The starting design is a 119-residue nanobody directed at a DUF2283 domain-containing protein. All structures and binding effects described here are computed predictions, not measurements.

Target: MEMRIEIDKEVDAAYIYFKEISPGEVKKTISLNESINIDLDKDGKTIGIEILDASENLPISALKSLKANN

Starting design: DVQLVESGGGLVQAGGSLRLSCAASGFTFSHYHMKWGRQAPGKGREWVSGISPASDITAYASSVKGRFTISRDNAKNTLYLQMNNLKPEDTALYYCAKETLDEWFHIYWGQGTQVTVSS

A model of the two together, with the target as the first chain:
Amino acid sequence: MEMRIEIDKEVDAAYIYFKEISPGEVKKTISLNESINIDLDKDGKTIGIEILDASENLPISALKSLKANN
Amino acid sequence: DVQLVESGGGLVQAGGSLRLSCAASGFTFSHYHMKWGRQAPGKGREWVSGISPASDITAYASSVKGRFTISRDNAKNTLYLQMNNLKPEDTALYYCAKETLDEWFHIYWGQGTQVTVSS
């Protein structure tokens, strides 16, 4: 499956997948800042990026595109 | 069935403290990011705090940073929020949330526990 980005509008959070993620596969999380977290697998590979407060931390064009696809 | 049951809310004076708990069931708690959110009357939901599955990263909204502390006990399937130096603007329904990444991105939340801070 290809890379994708998804949004949960109710919590205003978005997630960028670099691959499908299985339960328990996130082994470590690195904070870039208070709104952006990077999830790593057991081998230290980046498997996803979480964007909190998506409405404030993504450009309006990205938000419109994500909300239209939901 | 995923269930999230919050407790520990109540009425408290400004400057006071409360500790919220969230009992989780129906999933392997230690595998998921967990979050606290809140909703004040007449406003949208606001993210408050989050914690990684291993508790190696915690994050806070700027409005609560330094006053609130998120923690979890994976052995007891319980999420906590310690709230200190409470302010009237912290008055809200507080809910815990489970972040799910398998298959699709989506967040489950509980029904919440009311926190009311009097001036």

Numbering is sequential along each chain, and residues belong to the binder unless marked as the target's. In CDR3, Phe105 lies across the target strands bearing Glu6 to Asp8 and Ala13 to Tyr17, with Leu101 and Ile107 packing nearby. In CDR1, His31 meets a target loop, His33 hydrogen-bonds to target Asp39, and Lys35 pairs with target Glu50. CDR2 sits along the target strand around Thr29, while framework Trp47 covers target Leu52. Each trial modifies the reference, meaning the best design so far.

## Trial 1: Ile107→Leu

The Ile107→Leu variant is predicted to engage the target far less strongly than the reference does. Ile107 rests against target Asp8 and Val11, and its backbone hydrogen-bonds to that aspartate. The variant has no reliable pose, so contacts cannot explain the cost of so modest a change. Ile107 stays.

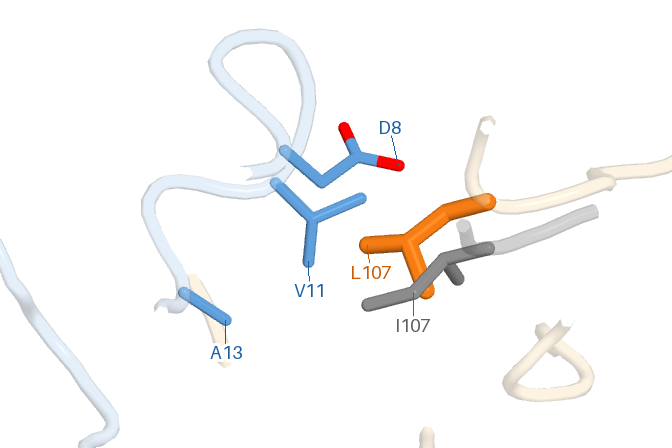
Ile107→Leu overlaid on the reference pose, with the old side chain gray, the new one orange, and target Asp8, Val11 and Ala13 blue. Throughout, dashed lines are the polar contacts of just the one model drawn; the text goes by what most predictions agree on, which may be fewer bonds.

## Trial 2: Glu103→Asp and Phe105→Ile

With Glu103→Asp and Phe105→Ile, the modelled interaction is undermined. In the reference, the Glu103 backbone bonds to target Arg4, and Phe105 covers a broad patch including target Ala13, Tyr15 and Tyr17. The variant cannot be placed with confidence. Losing the ring is a plausible cause, but the two substitutions are not separated, and neither is kept.

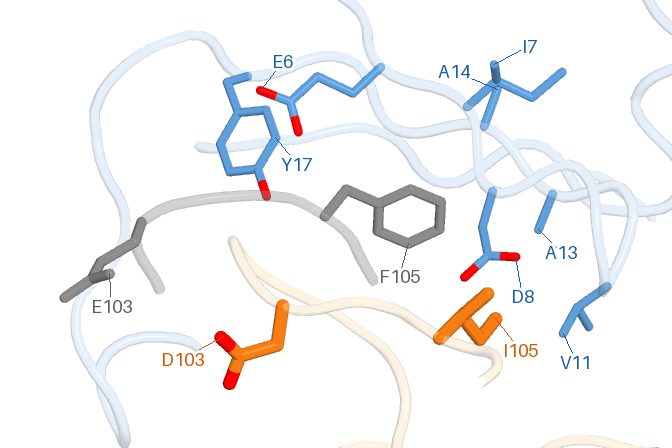
Glu103→Asp and Phe105→Ile overlaid on the reference pose, near target Glu6, Asp8, Ala13 and Tyr17.

## Trial 3: Ile107→Phe

The binding prediction for Ile107→Phe is a large loss. A bulky ring replaces the branched side chain beside target Asp8 and Val11, and no dependable pose emerges. The site may lack room for phenylalanine, though that is only an inference. The reference is unchanged.

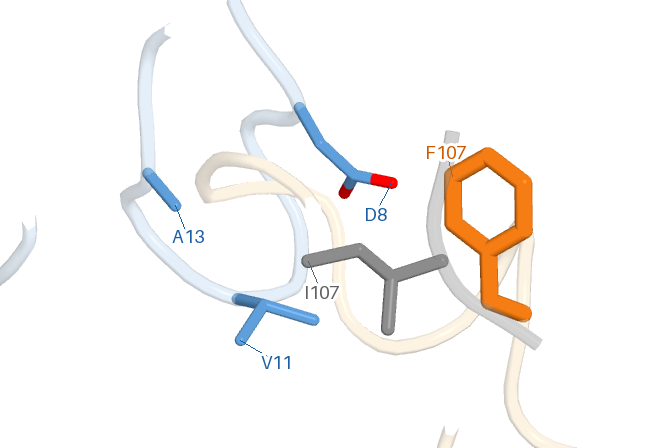
Ile107→Phe overlaid on the reference pose, beside target Asp8, Val11 and Ala13.

## Trial 4: His31→Tyr

Predicted binding under His31→Tyr is improved. His31 lies against the target loop at Pro23 and Gly24 and hydrogen-bonds to the glycine backbone. Tyrosine keeps the packing without the hydrogen bond, which therefore seems dispensable. The contacts do not reveal the source of the gain. Tyr31 is carried forward.

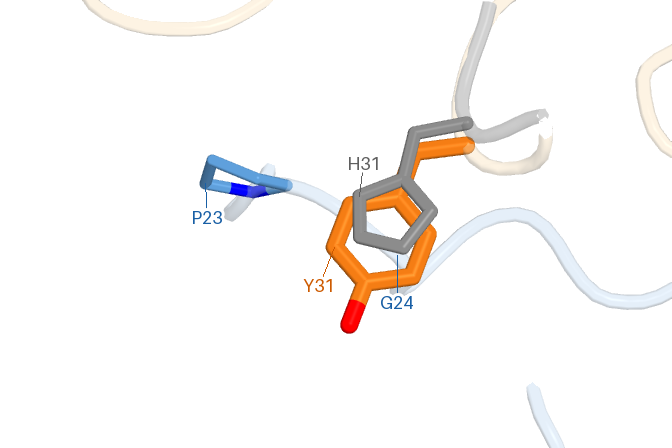
His31→Tyr beside target Pro23 and Gly24.

## Trial 5: Phe105→Leu

Next to the reference, the Phe105→Leu variant is expected to bind far worse. Phe105 spreads over two target strands while its backbone bonds to target Glu6 and Tyr17; with leucine, the pose becomes uncertain. Hydrophobicity alone appears insufficient here, and a broad, flat ring probably fits the surface better. Phe105 stays.

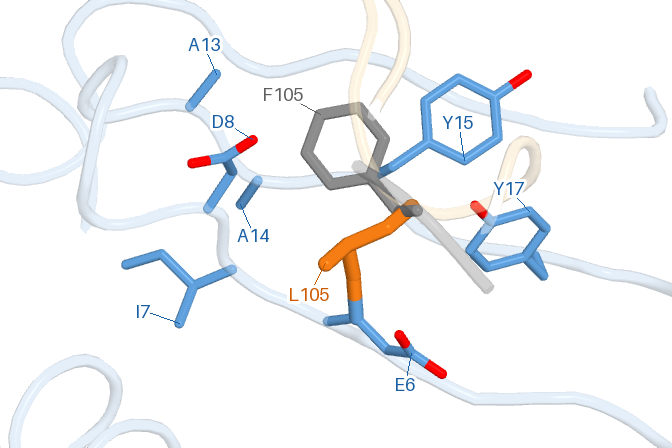
Phe105→Leu among target Glu6 to Asp8, Ala13 to Tyr15, and Tyr17.

## Trial 6: His33→Arg

His33→Arg reinforces the computed interaction. Histidine touches target Thr29 and Asp39 and hydrogen-bonds to the latter. Arginine forms salt bridges with both target Asp39 and Glu50, also packing against the glutamate. Its length and positive charge likely suit this acidic pair better than a short, mostly neutral histidine does. Arg33 joins the reference.

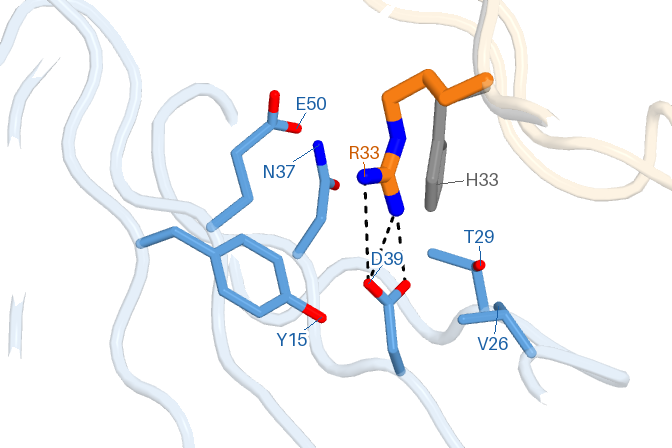
His33→Arg with target Tyr15, Thr29, Asp39 and Glu50.

## Trial 7: Arg33→Gly and Asp56→Glu

For Arg33→Gly with Asp56→Glu, the prediction is a large loss of binding. Glycine removes the side chain that bridges target Asp39 and Glu50, while glutamate lengthens the one that bonds to the backbone of target Thr29. Either could hurt, and the variant has no trustworthy pose to inspect. Both are dropped.

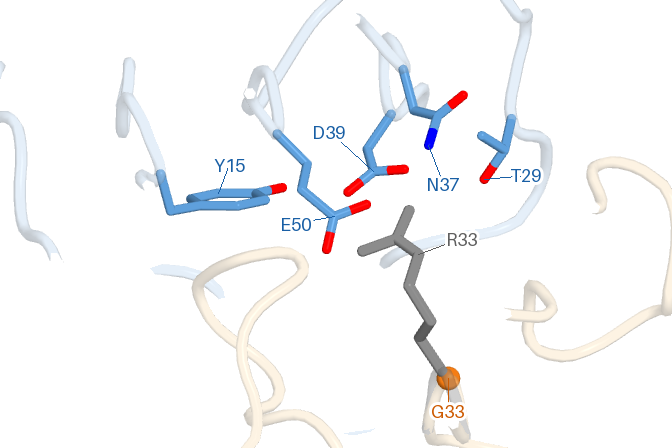
Arg33→Gly overlaid on the reference pose, near target Thr29, Asp39 and Glu50.

## Trial 8: Tyr31→Asp

Modelled binding under Tyr31→Asp is roughly preserved. Aspartate lies against target Pro23 and Gly24 as tyrosine does, and neighbouring Tyr32 gains contact with the proline. A ring at position 31 thus looks unnecessary, perhaps because Tyr32 compensates. The reference keeps Tyr31.

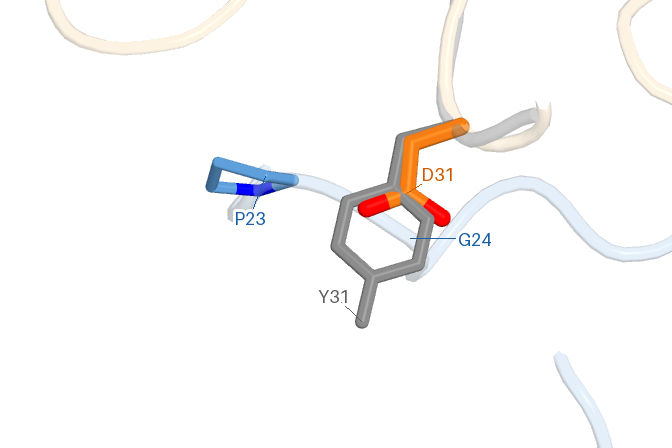
Tyr31→Asp beside target Pro23 and Gly24.

## Trial 9: Glu99→Asn and Trp104→Met

The variant with Glu99→Asn and Trp104→Met is predicted to bind far worse than the reference. Asn99 replaces a close approach of like charges at target Glu50 with a hydrogen bond, and methionine, like tryptophan, only grazes target Glu6 and Tyr17.

Elsewhere, Arg33 and His106 gain hydrogen bonds to target Thr29 and Asp8, respectively. However, Arg45 loses its salt bridge to target Glu10, Pro53 leaves target Val26, and Asp56 loses its bond to target Thr29. These losses may outweigh the gains, but neither substitution can be blamed alone. Neither is kept.

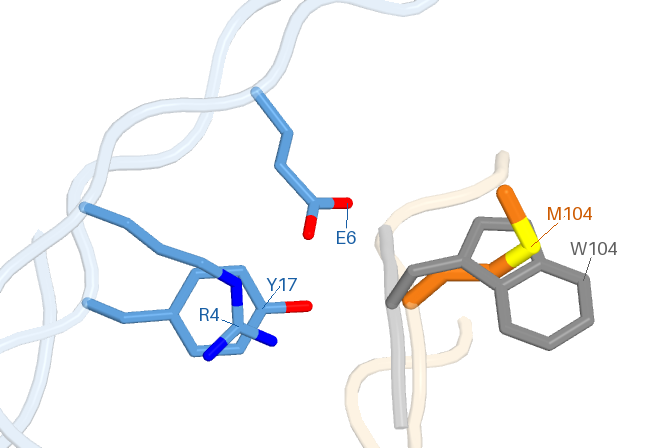
Trp104→Met near target Arg4, Glu6 and Tyr17.

## Trial 10: Ile107→Leu

The Ile107→Leu variant is now predicted to engage the target more strongly than the reference does. Leucine keeps the contact with target Val11 but gives up the packing and backbone bond at target Asp8. In the framework, Arg45 settles against target Glu10 and Trp47 against target Asp53, while Trp109 loses its hydrogen bond to target Glu10.

The same substitution fares badly in trial 1, without Tyr31 and Arg33. Possibly the revised CDR1 holds the binder well enough for this adjustment to pay. Leu107 is carried forward.

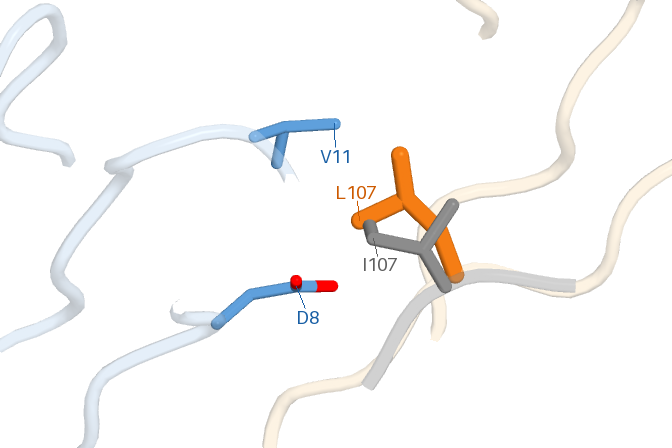
Ile107→Leu beside target Asp8 and Val11.

## Trial 11: Asp56→Pro

Asp56→Pro severely undermines the modelled interaction. Asp56 touches target Thr29 and hydrogen-bonds to its backbone, whereas proline makes no lasting contact. Packing is also lost between Ile57 and target Ile30, and between Trp47 and target Asp53. Proline lacks a polar side chain and restricts the backbone, which may displace CDR2 from the strand. Asp56 stays.

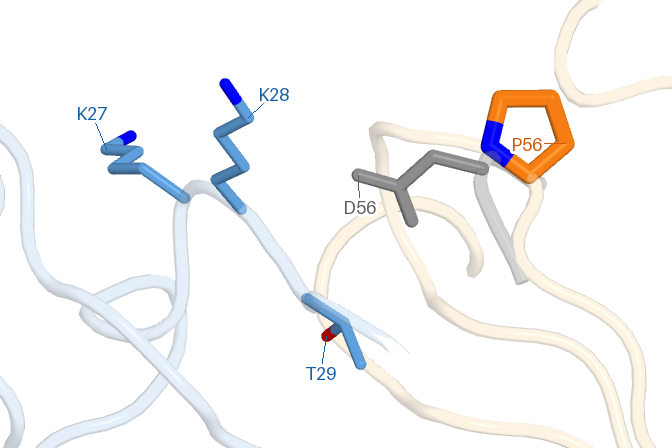
Asp56→Pro near target Lys27, Lys28 and Thr29.

## Trial 12: Glu99→Gln and Trp104→Gly

The binding prediction for Glu99→Gln with Trp104→Gly is a gain. Neutral glutamine just brushes target Glu50, removing the like-charge pairing, and position 104 remains marginal at target Glu6 and Tyr17. Arg33 gains a hydrogen bond to target Thr29 and Ile57 reaches target Asn37, while Glu103 loses its backbone bond to target Arg4 and Phe105 its contact with target Ile7.

Charge relief may help, but trial 9 also removes that charge and fares badly. Side-chain shape or glycine's flexibility may matter too, so the credit belongs to the pair. Both are carried forward.

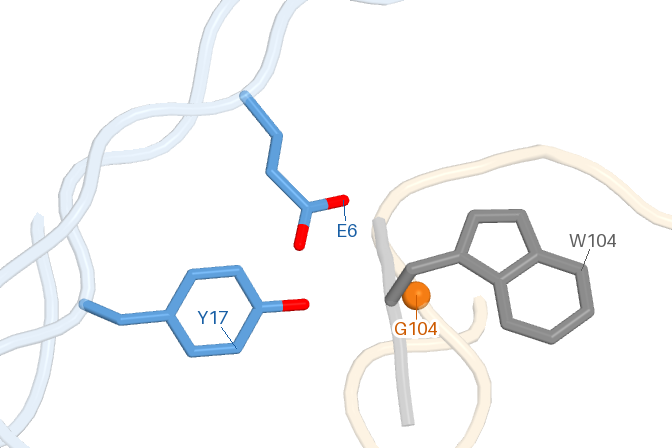
Trp104→Gly near target Glu6 and Tyr17.

## Trial 13: Tyr31→Asp

Computed binding under Tyr31→Asp is again about the same. Both residues rest on target Pro23 and Gly24. Tyr32 once more picks up the proline, while Ser52 loses contact with target Thr29. The tolerance for aspartate holds in both backgrounds, and Tyr31 remains.

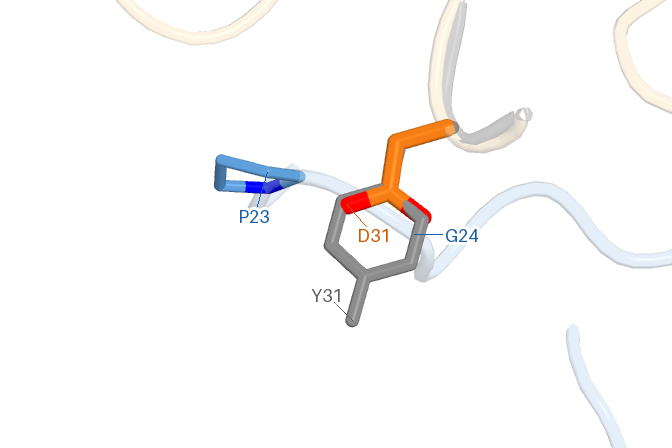
Tyr31→Asp next to target Pro23 and Gly24.

## Trial 14: Phe105→Tyr

Next to the reference, the Phe105→Tyr variant is expected to bind about equally well. Tyrosine retains the ring packing and the backbone bonds to target Glu6 and Tyr17, and adds packing and a hydrogen bond at target Glu50. The cost of stripping water from the hydroxyl may cancel that addition. The result fits an aromatic preference, and Phe105 stays.

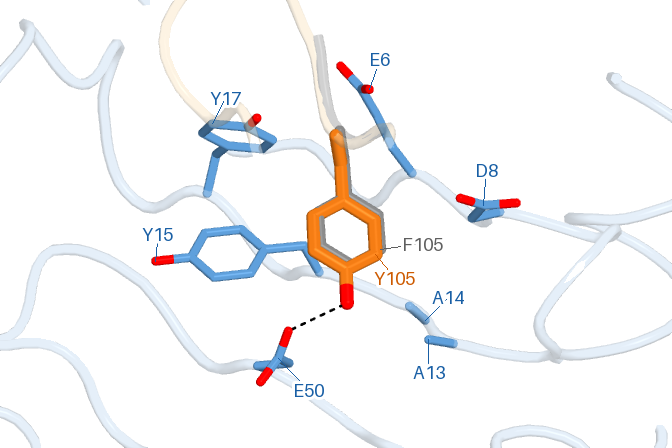
Phe105→Tyr among target Glu6, Asp8, Tyr15, Tyr17 and Glu50.

## Trial 15: Asp102→Ser

The Asp102→Ser variant is predicted to engage the target about as strongly as the reference does. Either residue in this CDR3 position touches target Pro23. Proline offers no charged partner, so the carboxylate probably contributes little. Asp102 is retained.

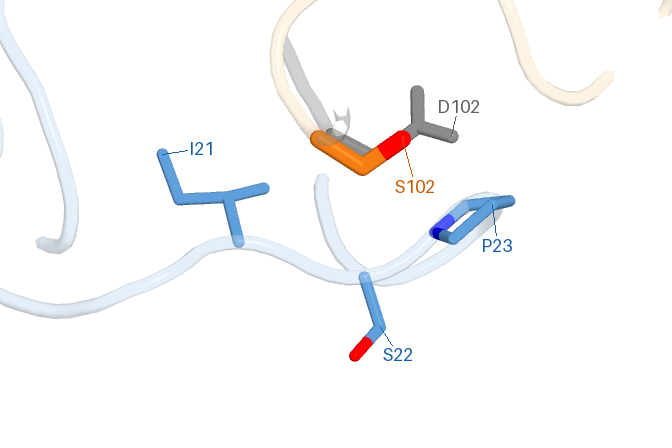
Asp102→Ser near target Ile21, Ser22 and Pro23.

## Trial 16: Tyr32→Arg and Ile57→Leu

With Tyr32→Arg and Ile57→Leu, the computed interaction is greatly undermined. Tyr32 skims target Pro23, whereas arginine finds no stable partner. Ile57 spans target Thr29, Ile30, Ser31 and Asn37, but leucine holds only the serine. Pro53 and Asp56 lose packing against target Val26 and Thr29, and Trp47 its hydrogen bond to target Asp53. This suggests a loosened CDR2, although either substitution could contribute. Both are dropped.

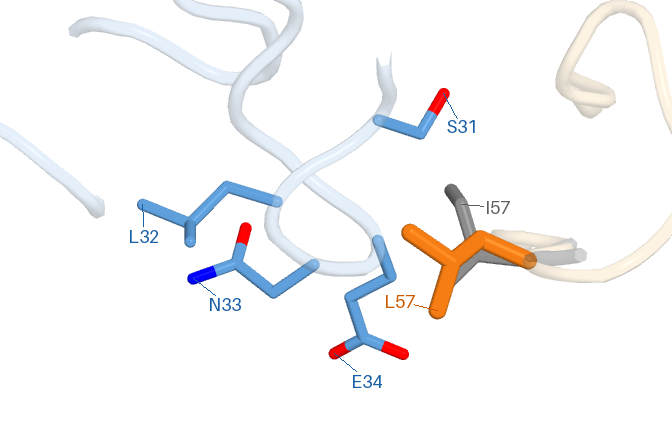
Ile57→Leu with the reference overlaid on the variant's pose, near target Ser31, Leu32, Asn33 and Glu34.

## Trial 17: Gln99→His

For Gln99→His, the prediction is a large loss of binding. Glutamine lightly touches target Glu50, whereas histidine hydrogen-bonds to target Asp8. Phe105 regains target Ile7, and Arg45 loses its packing on target Glu10. These shifts do not explain the size of the drop. Gln99 stays.

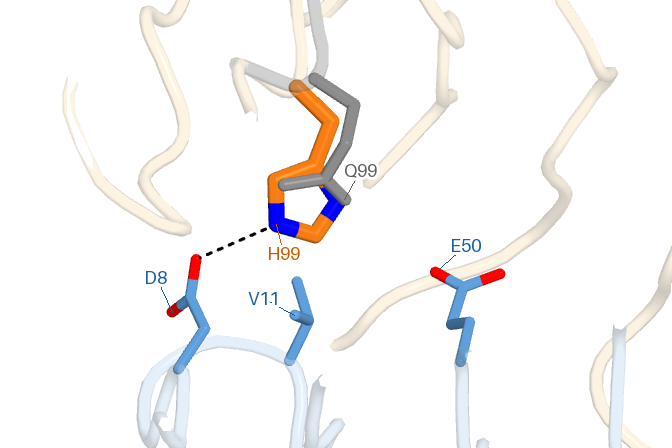
Gln99→His with target Asp8, Val11 and Glu50.

## Trial 18: Ala54→Asn

Predicted binding under Ala54→Asn is essentially preserved. Alanine, in CDR2, scarcely reaches target Lys27, while asparagine hydrogen-bonds to its backbone. At the interface rim, such a bond may simply replace one to water. Ala54 is retained.

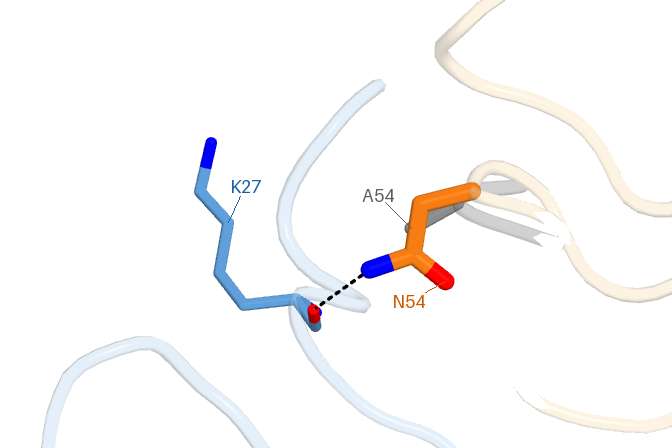
Ala54→Asn beside target Lys27.

## Trial 19: Ala54→Gly

Compared with the reference, the Ala54→Gly variant is modelled to bind about equally well. Removing the methyl group ends the faint contact with target Lys27, which suggests that this side chain carries little of the interface. The reference is unchanged.

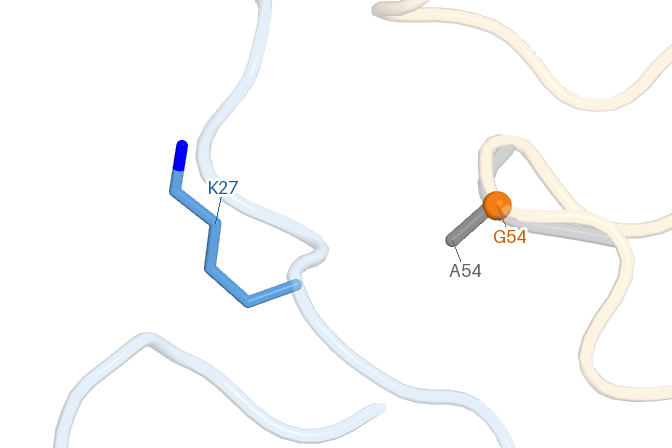
Ala54→Gly beside target Lys27.

## The final design and the target's preferences

The best design overall comes from trial 12. It carries His31→Tyr, His33→Arg, Glu99→Gln, Trp104→Gly and Ile107→Leu, and is predicted to bind far better than the start, with a confidently modelled interface.

Final design: DVQLVESGGGLVQAGGSLRLSCAASGFTFSYYRMKWGRQAPGKGREWVSGISPASDITAYASSVKGRFTISRDNAKNTLYLQMNNLKPEDTALYYCAKQTLDEGFHLYWGQGTQVTVSS

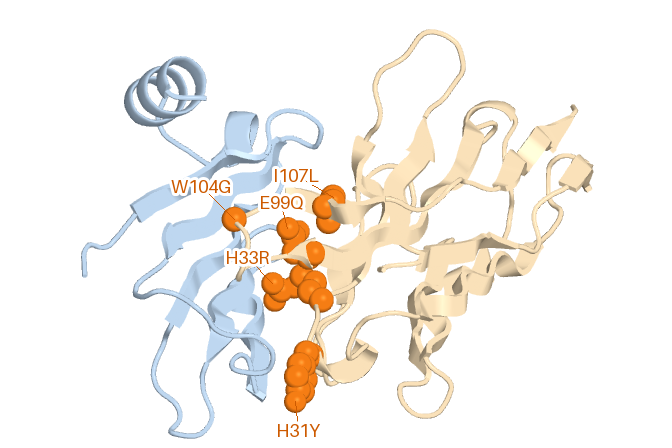
The final complex, with the target pale blue, the binder pale orange, and side chains that differ from the start as orange spheres.

The predictions favor an aromatic ring, phenylalanine or tyrosine, at position 105 over the target's strands, and positive charge facing target Asp39 and Glu50, supplied by Arg33 alongside the untested Lys35. They favor keeping polar Asp56 and branched Ile57 along target Thr29 to Ser31, although Ile57 is only tested in a pair. Position 107 suits an aliphatic residue against target Val11, with leucine preferred once Tyr31 and Arg33 are present. Gln99 and Gly104 are favored together. Positions 31, 54 and 102 allow some latitude, though tyrosine outperforms histidine at 31.

The predictions argue against aliphatic residues at 105, proline at 56, histidine at 99 and, at least in the starting background, phenylalanine at 107. An added hydrogen bond does not by itself signal better predicted binding, and substitutions that thin out CDR2's contacts at several points are best avoided.